Client: The target is the BRCT domain of DNA ligase from Idiomarina loihiensis, and the binder is an antibody Fv, numbered sequentially along each chain.
Target sequence: VQSDRLSGNTYVITGTLSTMTRDEAKSALEALGAKVASSVSKKTTALVAGENAGSKLTKAQSLGLDILDENALAELLSD
Starting binder: VH: QVQLQESGPGLVAPSQSLSITCTVSGFDVFFHFMNWVRQPPGKGLEWLGMIFLGGFTRYNSALKSRLSISKDNSKSQVFLKMNSLHTDDTARYYCAREKALGLKYWGQGTTLTVSS VL: DIVLTQSPASLSASVGETVTITCRASGNINSYLAWYQQKQGKSPQLLVYSASKLADGVPSRFSGSGSGTQYSLKINSLQPEDFGSYYCQHLKRGSRTFGGGTKLEIK

Modelled complex:
Amino acid sequence: VQSDRLSGNTYVITGTLSTMTRDEAKSALEALGAKVASSVSKKTTALVAGENAGSKLTKAQSLGLDILDENALAELLSD
Amino acid sequence: QVQLQESGPGLVAPSQSLSITCTVSGFDVFFHFMNWVRQPPGKGLEWLGMIFLGGFTRYNSALKSRLSISKDNSKSQVFLKMNSLHTDDTARYYCAREKALGLKYWGQGTTLTVSS
Amino acid sequence: DIVLTQSPASLSASVGETVTITCRASGNINSYLAWYQQKQGKSPQLLVYSASKLADGVPSRFSGSGSGTQYSLKINSLQPEDFGSYYCQHLKRGSRTFGGGTKLEIK
């Protein structure tokens, strides 16, 4: 079963999440209809940034993309 | 609105298996993180495990060899199974829906007694 | 696994007093901590999530604070309906264990 609540949205996950694994976060976002990509682009809706986010954070900032910390991710996933 | 109701066998013998069903309404169980928690009489809360939106499961490390959590979205149900019951498993069993990293919605719980 | 130690285990207080319950984690839980109230015979109710955010409908006399490994729940101006048991829970990856609880009784 798949929702369309996040359909059309693309997320990139970077860094280390405290409350769930990357695969758990990816699976949750995809269940809501989102695409999870491996690289940041102008088409990225938001970057999900955990600890030690690295160069993907820098690129997302340079493109003016929304940055979601883990609390914001939890809110997004909670409807 | 959001409602959760647990149902189970009430009384079981040691070494048997437990199956408890959480029936929900007011939301689609597929799209939410669901948790199981138990409370022995006069004791504190013990987290048993969860099923993520997206299907991953996670269990209390001390109990995981005996636990299984699953869901059936078409029936609006979440299931807890526990094998090899002991009298120490006597407790009130709750299902709970997580919201924003907190267990916001709880059922009223169902009591399991494990007695010979 | 991260262990939560709540203190005190029990506490007696009068209506109108301010009380503080603490929860210490054996490792950093990055403020992923919730507090619950449970009145006798009832299901637990969420009070605080993310260490300091008050759940909807919870009176403002409740507040959570802390970071890292040290967290507190404060109840200002204790009311008769506040007596019961209180539990902390961490929501870190892995297990999502509860503290041992604090029983708050009327003096």
């Amino acid at each position: 079963v798949q929702s369309d609540r996040l359909s059309g949205n693309t997320y990139v996950i970077t860094g280390t999440l405290s409350t769930m694994t990357r695969d758990e976060a990816k699976s949750a976002l995809e269940a809501l209809g989102a695409k999870v990509a491996s690289s940041v682009s102008k088409k990225t809706t938001a970057l999900v940034a955990g600890e030690n986010a690295g160069s993907k954070l820098t690129k997302a900032q340079s493109l003016g993309l929304d940055i979601l910390d883990e609390n914001a991710l939890a809110e997004l996933l909670s409807d | 609105q959001v409602q959760l109701q647990e149902s189970g066998p009430g009384l079981v013998a040691p070494s048997q298996s437990l199956s408890i069903t959480c029936t929900v309404s007011g939301f689609d169980v597929f799209f939410h993180f669901m948790n199981w928690v138990r409370q022995p009489p006069g004791k504190g809360l013990e987290w048993l495990g969860m099923i993520f939106l997206g299907g991953f499961t996670r269990y209390n490390s001390a109990l995981k060899s005996r636990l299984s959590i699953s869901k059936d979205n078409s029936k609006s149900q979440v299931f807890l199974k526990m094998n090899s019951l002991h009298t120490d498993d006597t407790a009130r069993y709750y299902c709970a829906r997580e919201k924003a990293l907190g267990l916001k919605y709880w059922g009223q719980g169902t009591t399991l007694t494990v007695s010979s | 696994d991260i262990v939560l130690t709540q203190s005190p285990a029990s506490l007696s207080a009068s209506v109108g007093e301010t009380v503080t319950i603490t929860c210490r984690a054996s490792g950093n839980i990055n403020s992923y901590l919730a507090w619950y109230q449970q009145k006798q015979g009832k299901s637990p109710q969420l009070l605080v999530y993310s260490a300091s955010k008050l759940a909807d409908g919870v009176p403002s006399r409740f507040s959570g604070s802390g970071s890292g490994t040290q967290y507190s729940l404060k109840i200002n101006s204790l009311q008769p309906e506040d007596f019961g048991s209180y539990y902390c829970q961490h929501l870190k990856r892995g297990s999502r264990t509860f503290g041992g609880g604090t029983k708050l009784e009327i003096k």
Every structure here is computed, and every verdict on binding is a model's estimate, not a measurement. First variant: L:N30K, in CDR-L1. Does this swap make a weaker binder of the target?

Consultant: Not weaker by prediction, just about equivalent, so the incumbent keeps L:Asn30. The asparagine hydrogen-bonds to target Ser18. The lysine only grazes target Ser18 and Glu51. Its positive charge could suit Glu51, but no salt bridge forms in this model, which may be why nothing is gained.

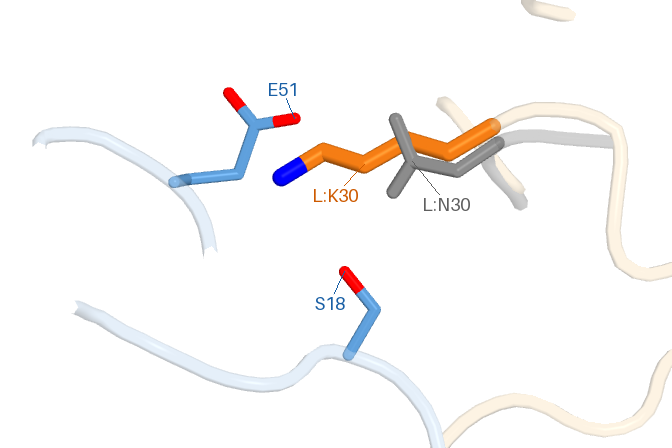
L:N30K, with the old side chain gray, the new one orange, and target Ser18 and Glu51 in blue. Here and below, any dashes link polar atoms that lie close in one sampled model; a bond that most other predictions lack is treated as absent in the text.

Client: Next, L:Y32W, also in CDR-L1. Rate it as positive, negative or null for affinity.

Consultant: Negative, most likely; the predicted binding is worse and the incumbent stays. L:Tyr32 lies against target Ser18, Thr19 and Glu70. Tryptophan keeps all three, reaches Asn71 and adds a hydrogen bond to Ser18. The contacts therefore don't explain the drop. Perhaps the bulkier ring fits less comfortably, but that is a guess.

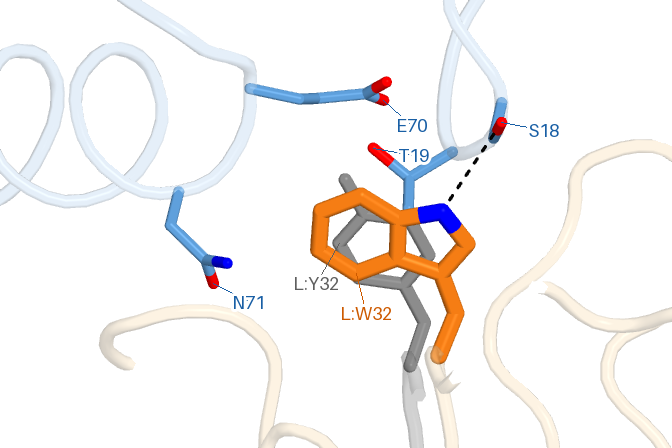
L:Y32W beside target Ser18, Thr19, Glu70 and Asn71.

Client: Now three swaps together: H:F33Q in CDR-H1, H:R58Y in CDR-H2 and L:K92A in CDR-L3. Does this variant compromise recognition of the target?

Consultant: Yes, recognition is predicted to be compromised, and the incumbent stays. H:Phe33 rests on target Leu77, while glutamine finds no lasting partner. H:Arg58 forms a salt bridge with target Glu24; tyrosine keeps a hydrogen bond and packing there, but no charge pairing. L:Lys92 sits against target Ser18, and alanine merely brushes Ser18 and Thr19. Lost greasy contact and lost charge may both contribute, but the trio can't be separated.

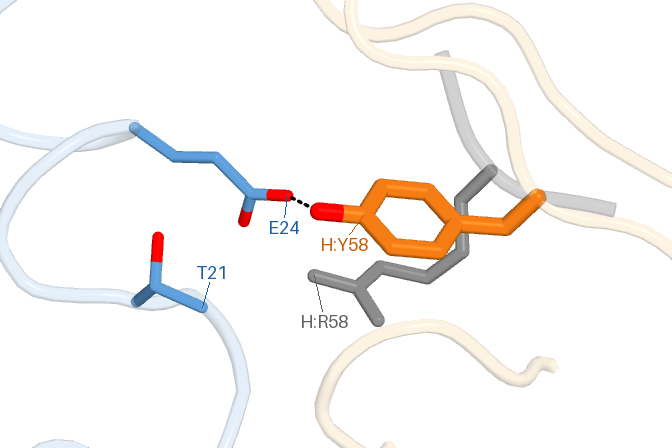
H:R58Y beside target Thr21 and Glu24.

Client: Take position 58 by itself, then: H:R58H. Does the variant hold on to the target more tightly?

Consultant: Seemingly not; its predicted grip loosens, and the incumbent keeps H:Arg58. Histidine still hydrogen-bonds to and packs against target Glu24, but the salt bridge is gone. Histidine is usually mostly uncharged at neutral pH, so it is probably a poorer partner for an acid. Backbone hydrogen bonds from H:Gly54 to target Ser27 and from H:Ala100 to target Ser78 also disappear.

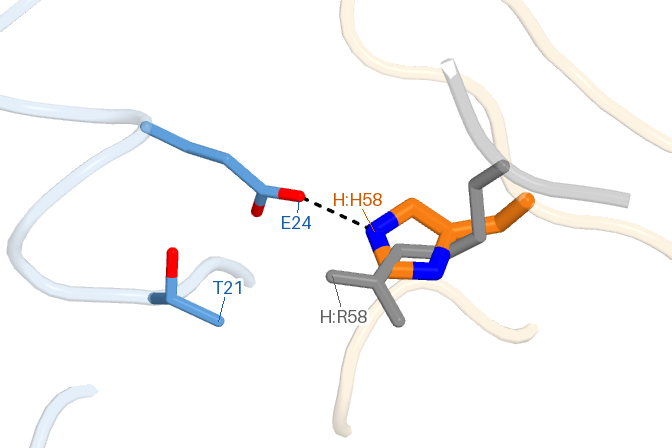
H:R58H beside target Thr21 and Glu24.

Client: Another triple: H:F56G in CDR-H2, H:L101Q in CDR-H3 and L:R96Q in CDR-L3. Does it enhance binding of the binder to the target?

Consultant: No, it is predicted to reduce binding by a wide margin, and the incumbent stays. In the incumbent, H:Phe56 covers target Asp23, Glu24 and Ser27, H:Leu101 nestles against Thr19 and Ala74, and the side chain of L:Arg96 hydrogen-bonds to the backbone of Thr19. For the variant, the model offers no placement worth trusting, so its new contacts can't be read. Removing two large hydrophobic side chains at once is a plausible cause, though no single swap can be blamed.

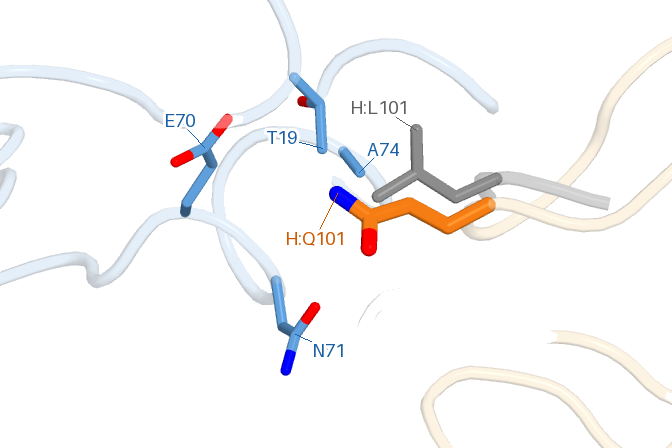
H:L101Q beside target Thr19, Glu70, Asn71 and Ala74.

Client: H:L53I, in CDR-H2. Tell me plainly whether it helps or harms the binder's binding.

Consultant: Helps, according to the prediction, and the variant becomes the incumbent, carrying H:Ile53 forward. Leucine packs against target Ala28 and Leu32. Isoleucine keeps both and also reaches Leu77. The two side chains are the same size and equally greasy, so the branched shape probably just suits this hydrophobic patch better.

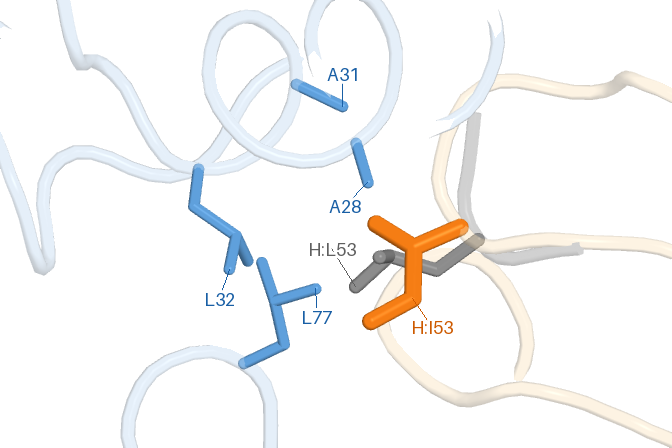
H:L53I beside target Ala28, Ala31, Leu32 and Leu77.

Client: Its neighbor in CDR-H2 next: H:F52T. Is this a weaker binder of the target?

Consultant: Yes, a weaker binder by prediction; the incumbent keeps H:Phe52. The phenylalanine lies across target Met20 and Glu24, whereas threonine only skims Glu24. Threonine is probably too small to fill the space. Elsewhere, L:Asn30 gains a hydrogen bond to target Glu51, but the side chain of L:Arg93 loses its bond to the backbone of Leu17.

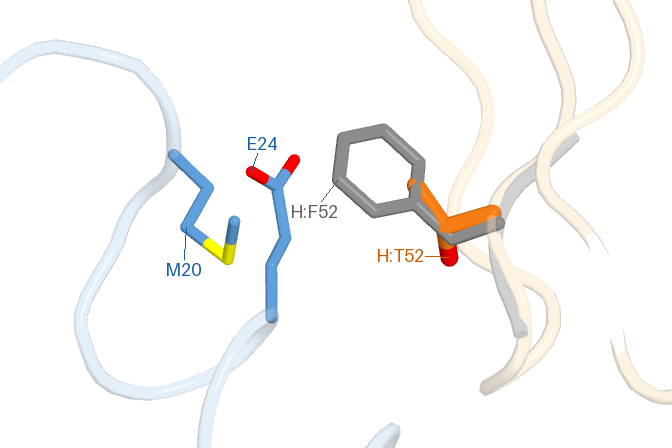
H:F52T beside target Met20 and Glu24.

Client: Three at once: H:F31Y in CDR-H1, H:I53A in CDR-H2 and L:S50L in CDR-L2. Positive, negative or null for affinity?

Consultant: Negative, most likely, and the incumbent stays. H:Phe31 touches target Val1, Gln2, Ser3 and Leu32; tyrosine keeps all but Val1. H:Ile53 shrinks to an alanine that reaches only Ala28, losing Leu32 and Leu77. L:Ser50 gives up its hydrogen bond to target Asn71, and leucine packs there instead. The lost bulk at 53 may matter, but the variant doesn't isolate it.

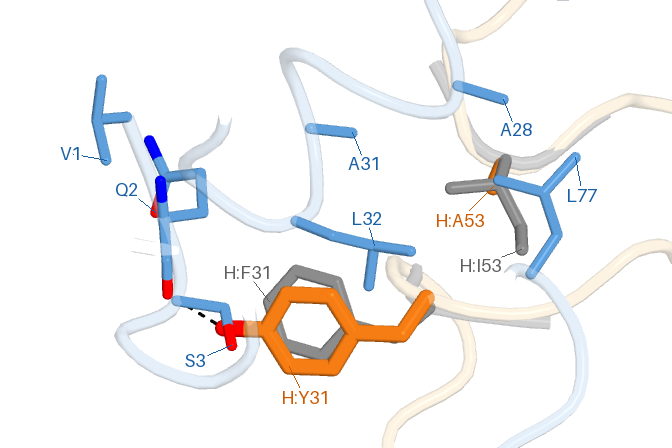
H:F31Y and H:I53A beside target Val1, Gln2, Ser3, Ala28, Ala31, Leu32 and Leu77.

Client: H:F33Y in CDR-H1, with H:G54Y and H:R58M in CDR-H2. Does this combination compromise recognition?

Consultant: Yes, recognition is predicted to be severely compromised, and the incumbent stays. Before the swaps, H:Phe33 rests on target Leu77, the backbone of H:Gly54 hydrogen-bonds to Ser27, and H:Arg58 pairs with Glu24. Afterward the model can't settle on a believable arrangement, so there are no new contacts to interpret. Methionine certainly can't form a salt bridge, and tyrosine is far bulkier than glycine; either could contribute.

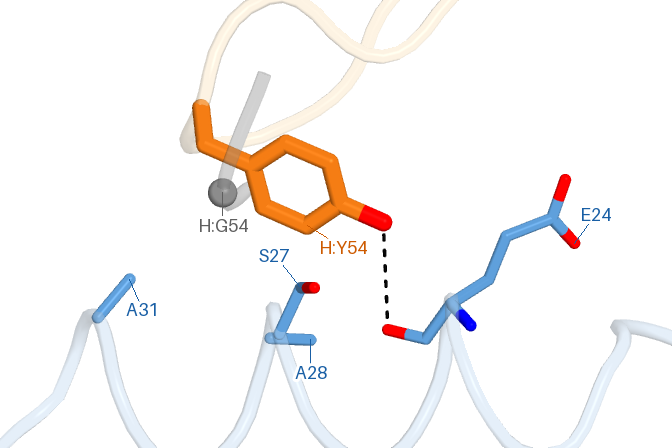
H:G54Y beside target Glu24, Ser27, Ala28 and Ala31.

Client: On the light chain, L:Y32D in CDR-L1 with L:L91N and L:R93T in CDR-L3. Does the variant hold on more tightly?

Consultant: Seemingly not; its grip is predicted to loosen greatly, and the incumbent stays. L:Tyr32 touches target Ser18, Thr19 and Glu70, but aspartate just grazes Thr19. L:Arg93 bonds through its side chain to the backbone of Leu17, pairs backbone to backbone with Ser18, and packs on Thr19, Met20 and Thr21; threonine retains only the backbone pairing. L:Asn91 packs on Thr19, which L:Leu91 scarcely meets. Two large side chains become small ones, a likely but unseparated cause.

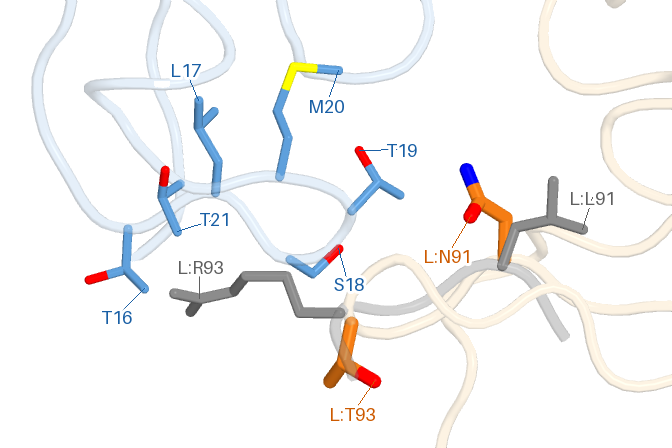
L:R93T and L:L91N beside target Thr16, Leu17, Ser18, Thr19, Met20 and Thr21.

Client: H:F33S in CDR-H1, H:R58Y in CDR-H2 and H:A100N in CDR-H3. Does this variant enhance binding?

Consultant: No, it is predicted to reduce binding drastically, and the incumbent stays. H:Ser33 loses the contact phenylalanine makes with target Leu77. H:Tyr58 keeps a hydrogen bond and packing at Glu24 in place of the salt bridge. At position 100 the backbone hydrogen bond to target Ser78 survives, as it doesn't depend on the side chain. The losses at 33 and 58 look the likelier culprits, though that remains an inference.

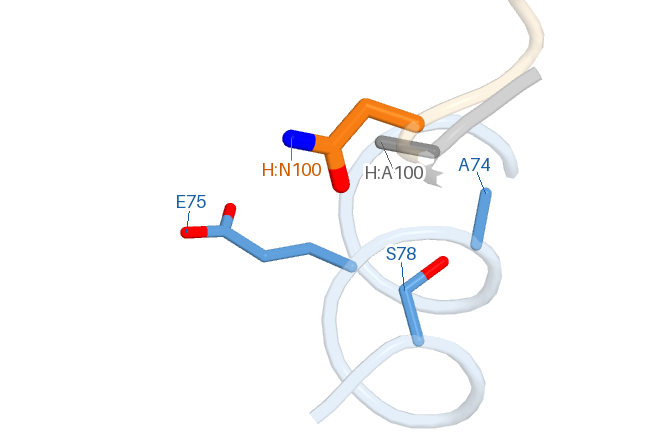
H:A100N beside target Ala74, Glu75 and Ser78.

Client: A single swap in CDR-H2: H:F56R. Helps or harms?

Consultant: Harms, and badly, by prediction; the incumbent keeps H:Phe56. The phenylalanine packs on target Asp23, Glu24 and Ser27. Arginine still lies against both acids and hydrogen-bonds to Ser27, though the backbone bond from H:Gly54 to Ser27 is lost. Those contacts don't account for so large a fall. Evidently a positive charge near two acids isn't enough here, and the flat aromatic ring may be what is missed.

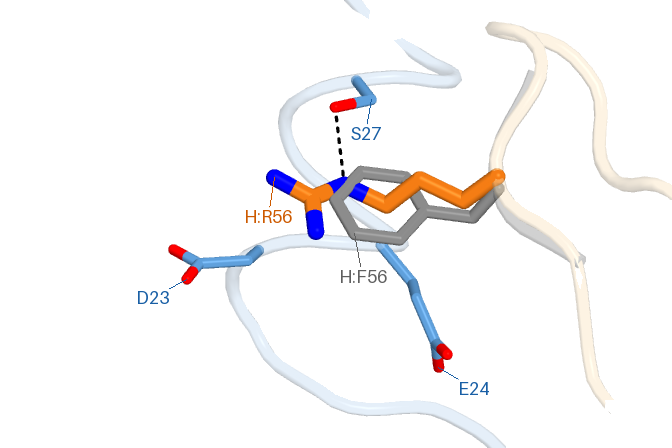
H:F56R beside target Asp23, Glu24 and Ser27.

Client: H:F56P in CDR-H2, H:L101F in CDR-H3 and L:Y49W in the light-chain framework. Is this a weaker binder?

Consultant: Yes, a much weaker binder by prediction, and the incumbent stays. H:Pro56 keeps only target Glu24, and H:Gly54 again loses its bond to Ser27. The other two swaps add contact: H:Phe101 holds Thr19 and Ala74 and reaches Glu70 and Asn71, while L:Trp49 packs on Asn71 and Glu75, where tyrosine only brushes Glu75. The shrunken contact at 56 may outweigh those gains, but the added bulk could also be at fault.

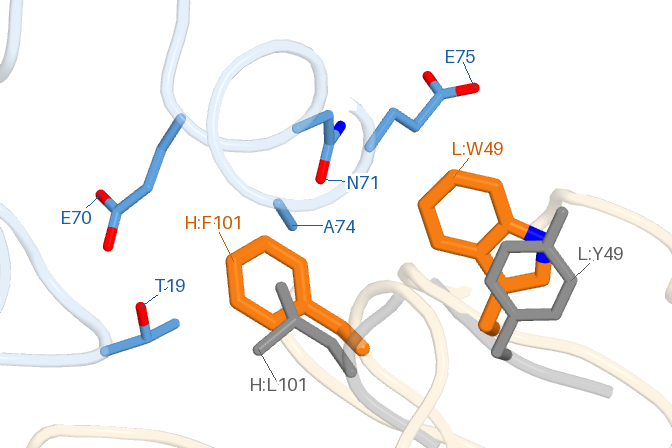
H:L101F and L:Y49W beside target Thr19, Glu70, Asn71, Ala74 and Glu75.

Client: Back to CDR-L1 with L:Y32H. Positive, negative or null for affinity?

Consultant: Negative, most likely, and the incumbent keeps L:Tyr32. Histidine hydrogen-bonds to target Ser18 and packs on Thr19, but no longer reaches Glu70. L:Asn30 also loses its bond to Ser18, and L:Arg93 its bond to the Leu17 backbone. The smaller ring probably covers too little of the surface.

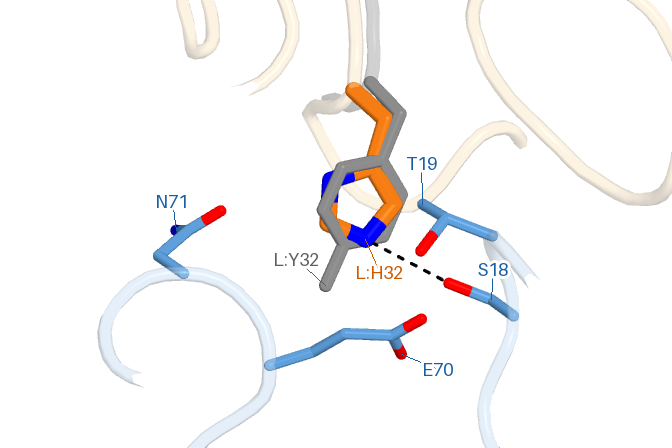
L:Y32H beside target Ser18, Thr19, Glu70 and Asn71.

Client: H:A100R in CDR-H3, L:N30K in CDR-L1 and L:K92L in CDR-L3, together. Does this compromise recognition?

Consultant: No, recognition is predicted to improve. The variant becomes the incumbent, and all three swaps carry forward. H:Arg100 keeps the backbone bond to target Ser78 and adds packing and a salt bridge with Glu75. L:Lys30 now hydrogen-bonds to Ser18 and forms a salt bridge with Glu51. L:Leu92 still packs on Ser18, as lysine does. New positive charges meeting acids plausibly help, but the gain belongs to the set; L:N30K alone, on the starting design, makes little difference.

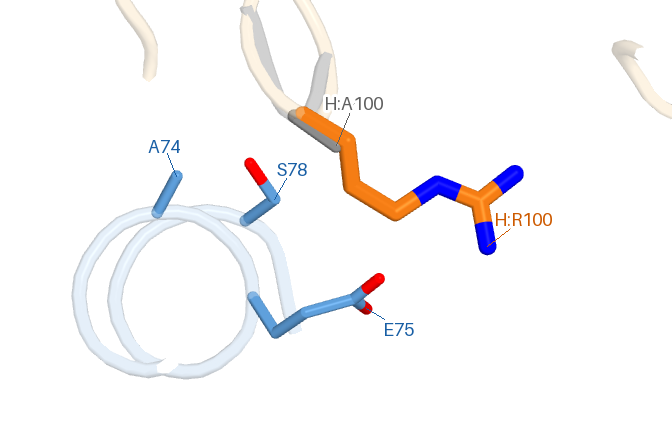
H:A100R beside target Ala74, Glu75 and Ser78.

Client: H:F33N and H:M34I in CDR-H1, with L:R96Q in CDR-L3. Does the variant hold on more tightly?

Consultant: Seemingly not; its predicted grip loosens, and the incumbent stays. H:Asn33 drops the contact with target Leu77, and H:Ile53 loses Leu32. Position 34 has no lasting target contact before or after, and 96 only skims Thr19 either way. Putting a polar side chain in a greasy spot is the likeliest problem, though the swaps come together.

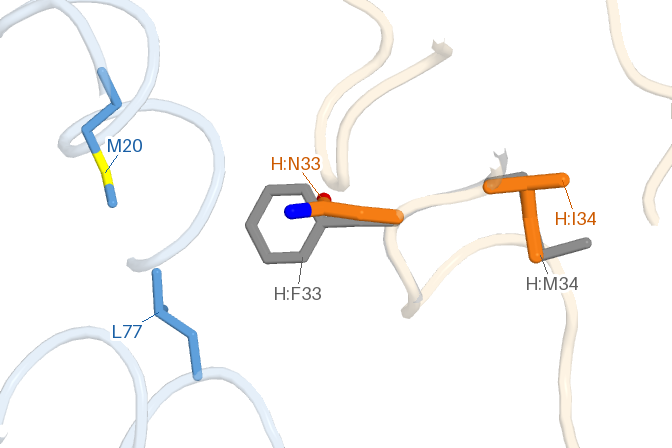
H:F33N and H:M34I beside target Met20 and Leu77.

Client: H:F56S in CDR-H2, L:Y49N in the framework and L:L91T in CDR-L3. Does it enhance binding?

Consultant: No, it is predicted to reduce binding, and the incumbent stays. H:Ser56 merely brushes target Glu24, where phenylalanine covers Asp23, Glu24 and Ser27, and H:Gly54 loses its bond to Ser27. L:Asn49 gives up a slight touch on Glu75, and position 91 still only skims Thr19. L:Arg96 gains a hydrogen bond to the Thr19 backbone. The small serine is the probable weak point, though not an isolated one.

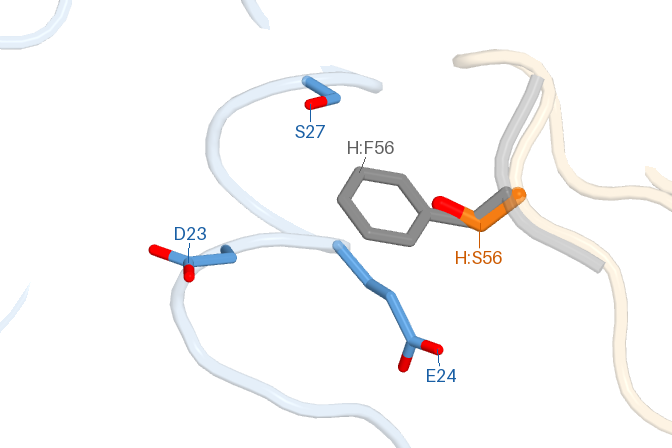
H:F56S beside target Asp23, Glu24 and Ser27.

Client: H:I53F in CDR-H2, H:K99R in CDR-H3 and L:R96M in CDR-L3. Helps or harms?

Consultant: Harms, and severely, by prediction; the incumbent stays. H:Phe53 keeps target Ala28 and Leu32 but loses Leu77, and H:Phe52 comes away from Met20. H:Arg99 gains a salt bridge with Asp79, where lysine only grazes Ser78. L:Met96 loses the light touch on Thr19. Phenylalanine may be too large for the space isoleucine fills, but the three swaps can't be told apart.

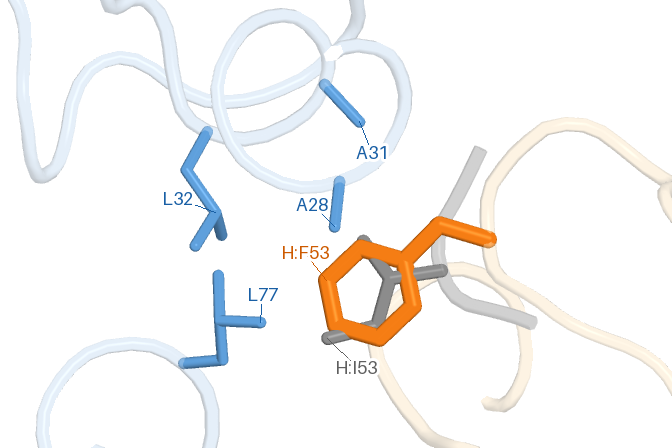
H:I53F beside target Ala28, Ala31, Leu32 and Leu77.

Client: Which design stands as the overall best, and how does it compare with the start?

Consultant: The incumbent with H:L53I, H:A100R, L:N30K and L:K92L. It is predicted to bind far better than the starting design, though whether it really binds is unknown.
Final binder: VH: QVQLQESGPGLVAPSQSLSITCTVSGFDVFFHFMNWVRQPPGKGLEWLGMIFIGGFTRYNSALKSRLSISKDNSKSQVFLKMNSLHTDDTARYYCAREKRLGLKYWGQGTTLTVSS VL: DIVLTQSPASLSASVGETVTITCRASGNIKSYLAWYQQKQGKSPQLLVYSASKLADGVPSRFSGSGSGTQYSLKINSLQPEDFGSYYCQHLLRGSRTFGGGTKLEIK

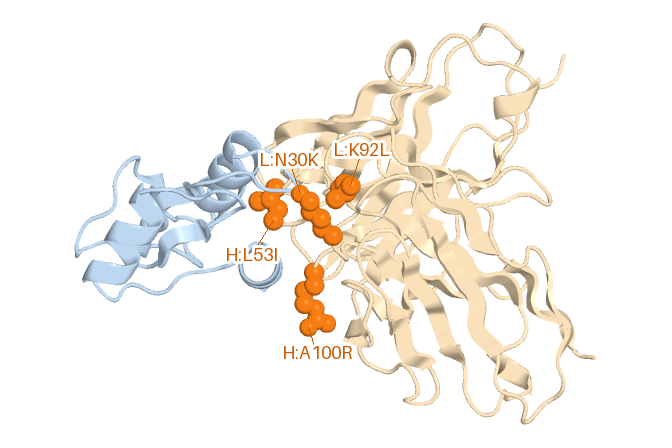
The whole final complex, with the target pale blue, the binder pale orange, and the side chains that differ from the start as orange spheres.

Client: So what does this target want from a binder?

Consultant: The predictions favor a greasy heavy-chain surface ringed by well-placed positive charges. At H:53, isoleucine beats leucine in a direct comparison; alanine and phenylalanine appear only in losing combinations, which hints at a medium-sized, branched side chain against target Ala28, Leu32 and Leu77. H:Phe52 and H:Phe56 should stay aromatic: threonine at 52 and arginine at 56 each lose alone, and glycine, proline and serine at 56 lose in company. H:Phe33, against Leu77, and H:Leu101, against Thr19 and Ala74, also look worth keeping, but their replacements are never tested alone.

For charge, H:Arg58 should keep its salt bridge with target Glu24, since histidine loses alone and tyrosine and methionine lose in combinations. Arginine at H:100 facing Glu75 and lysine at L:30 facing Glu51 are favored as part of a winning set that includes L:Leu92, with credit undivided.

On the light chain, L:Tyr32 is best left alone: the larger tryptophan and the smaller histidine both lose. L:Arg93, spanning target Leu17 to Met20, probably deserves the same care, though its one replacement comes with others.

What to avoid is trading the large aromatics for small or polar residues, neutralizing H:Arg58, or adding bulk and contacts for their own sake. L:Y32W and H:F56R both show plenty of contact and still rank lower.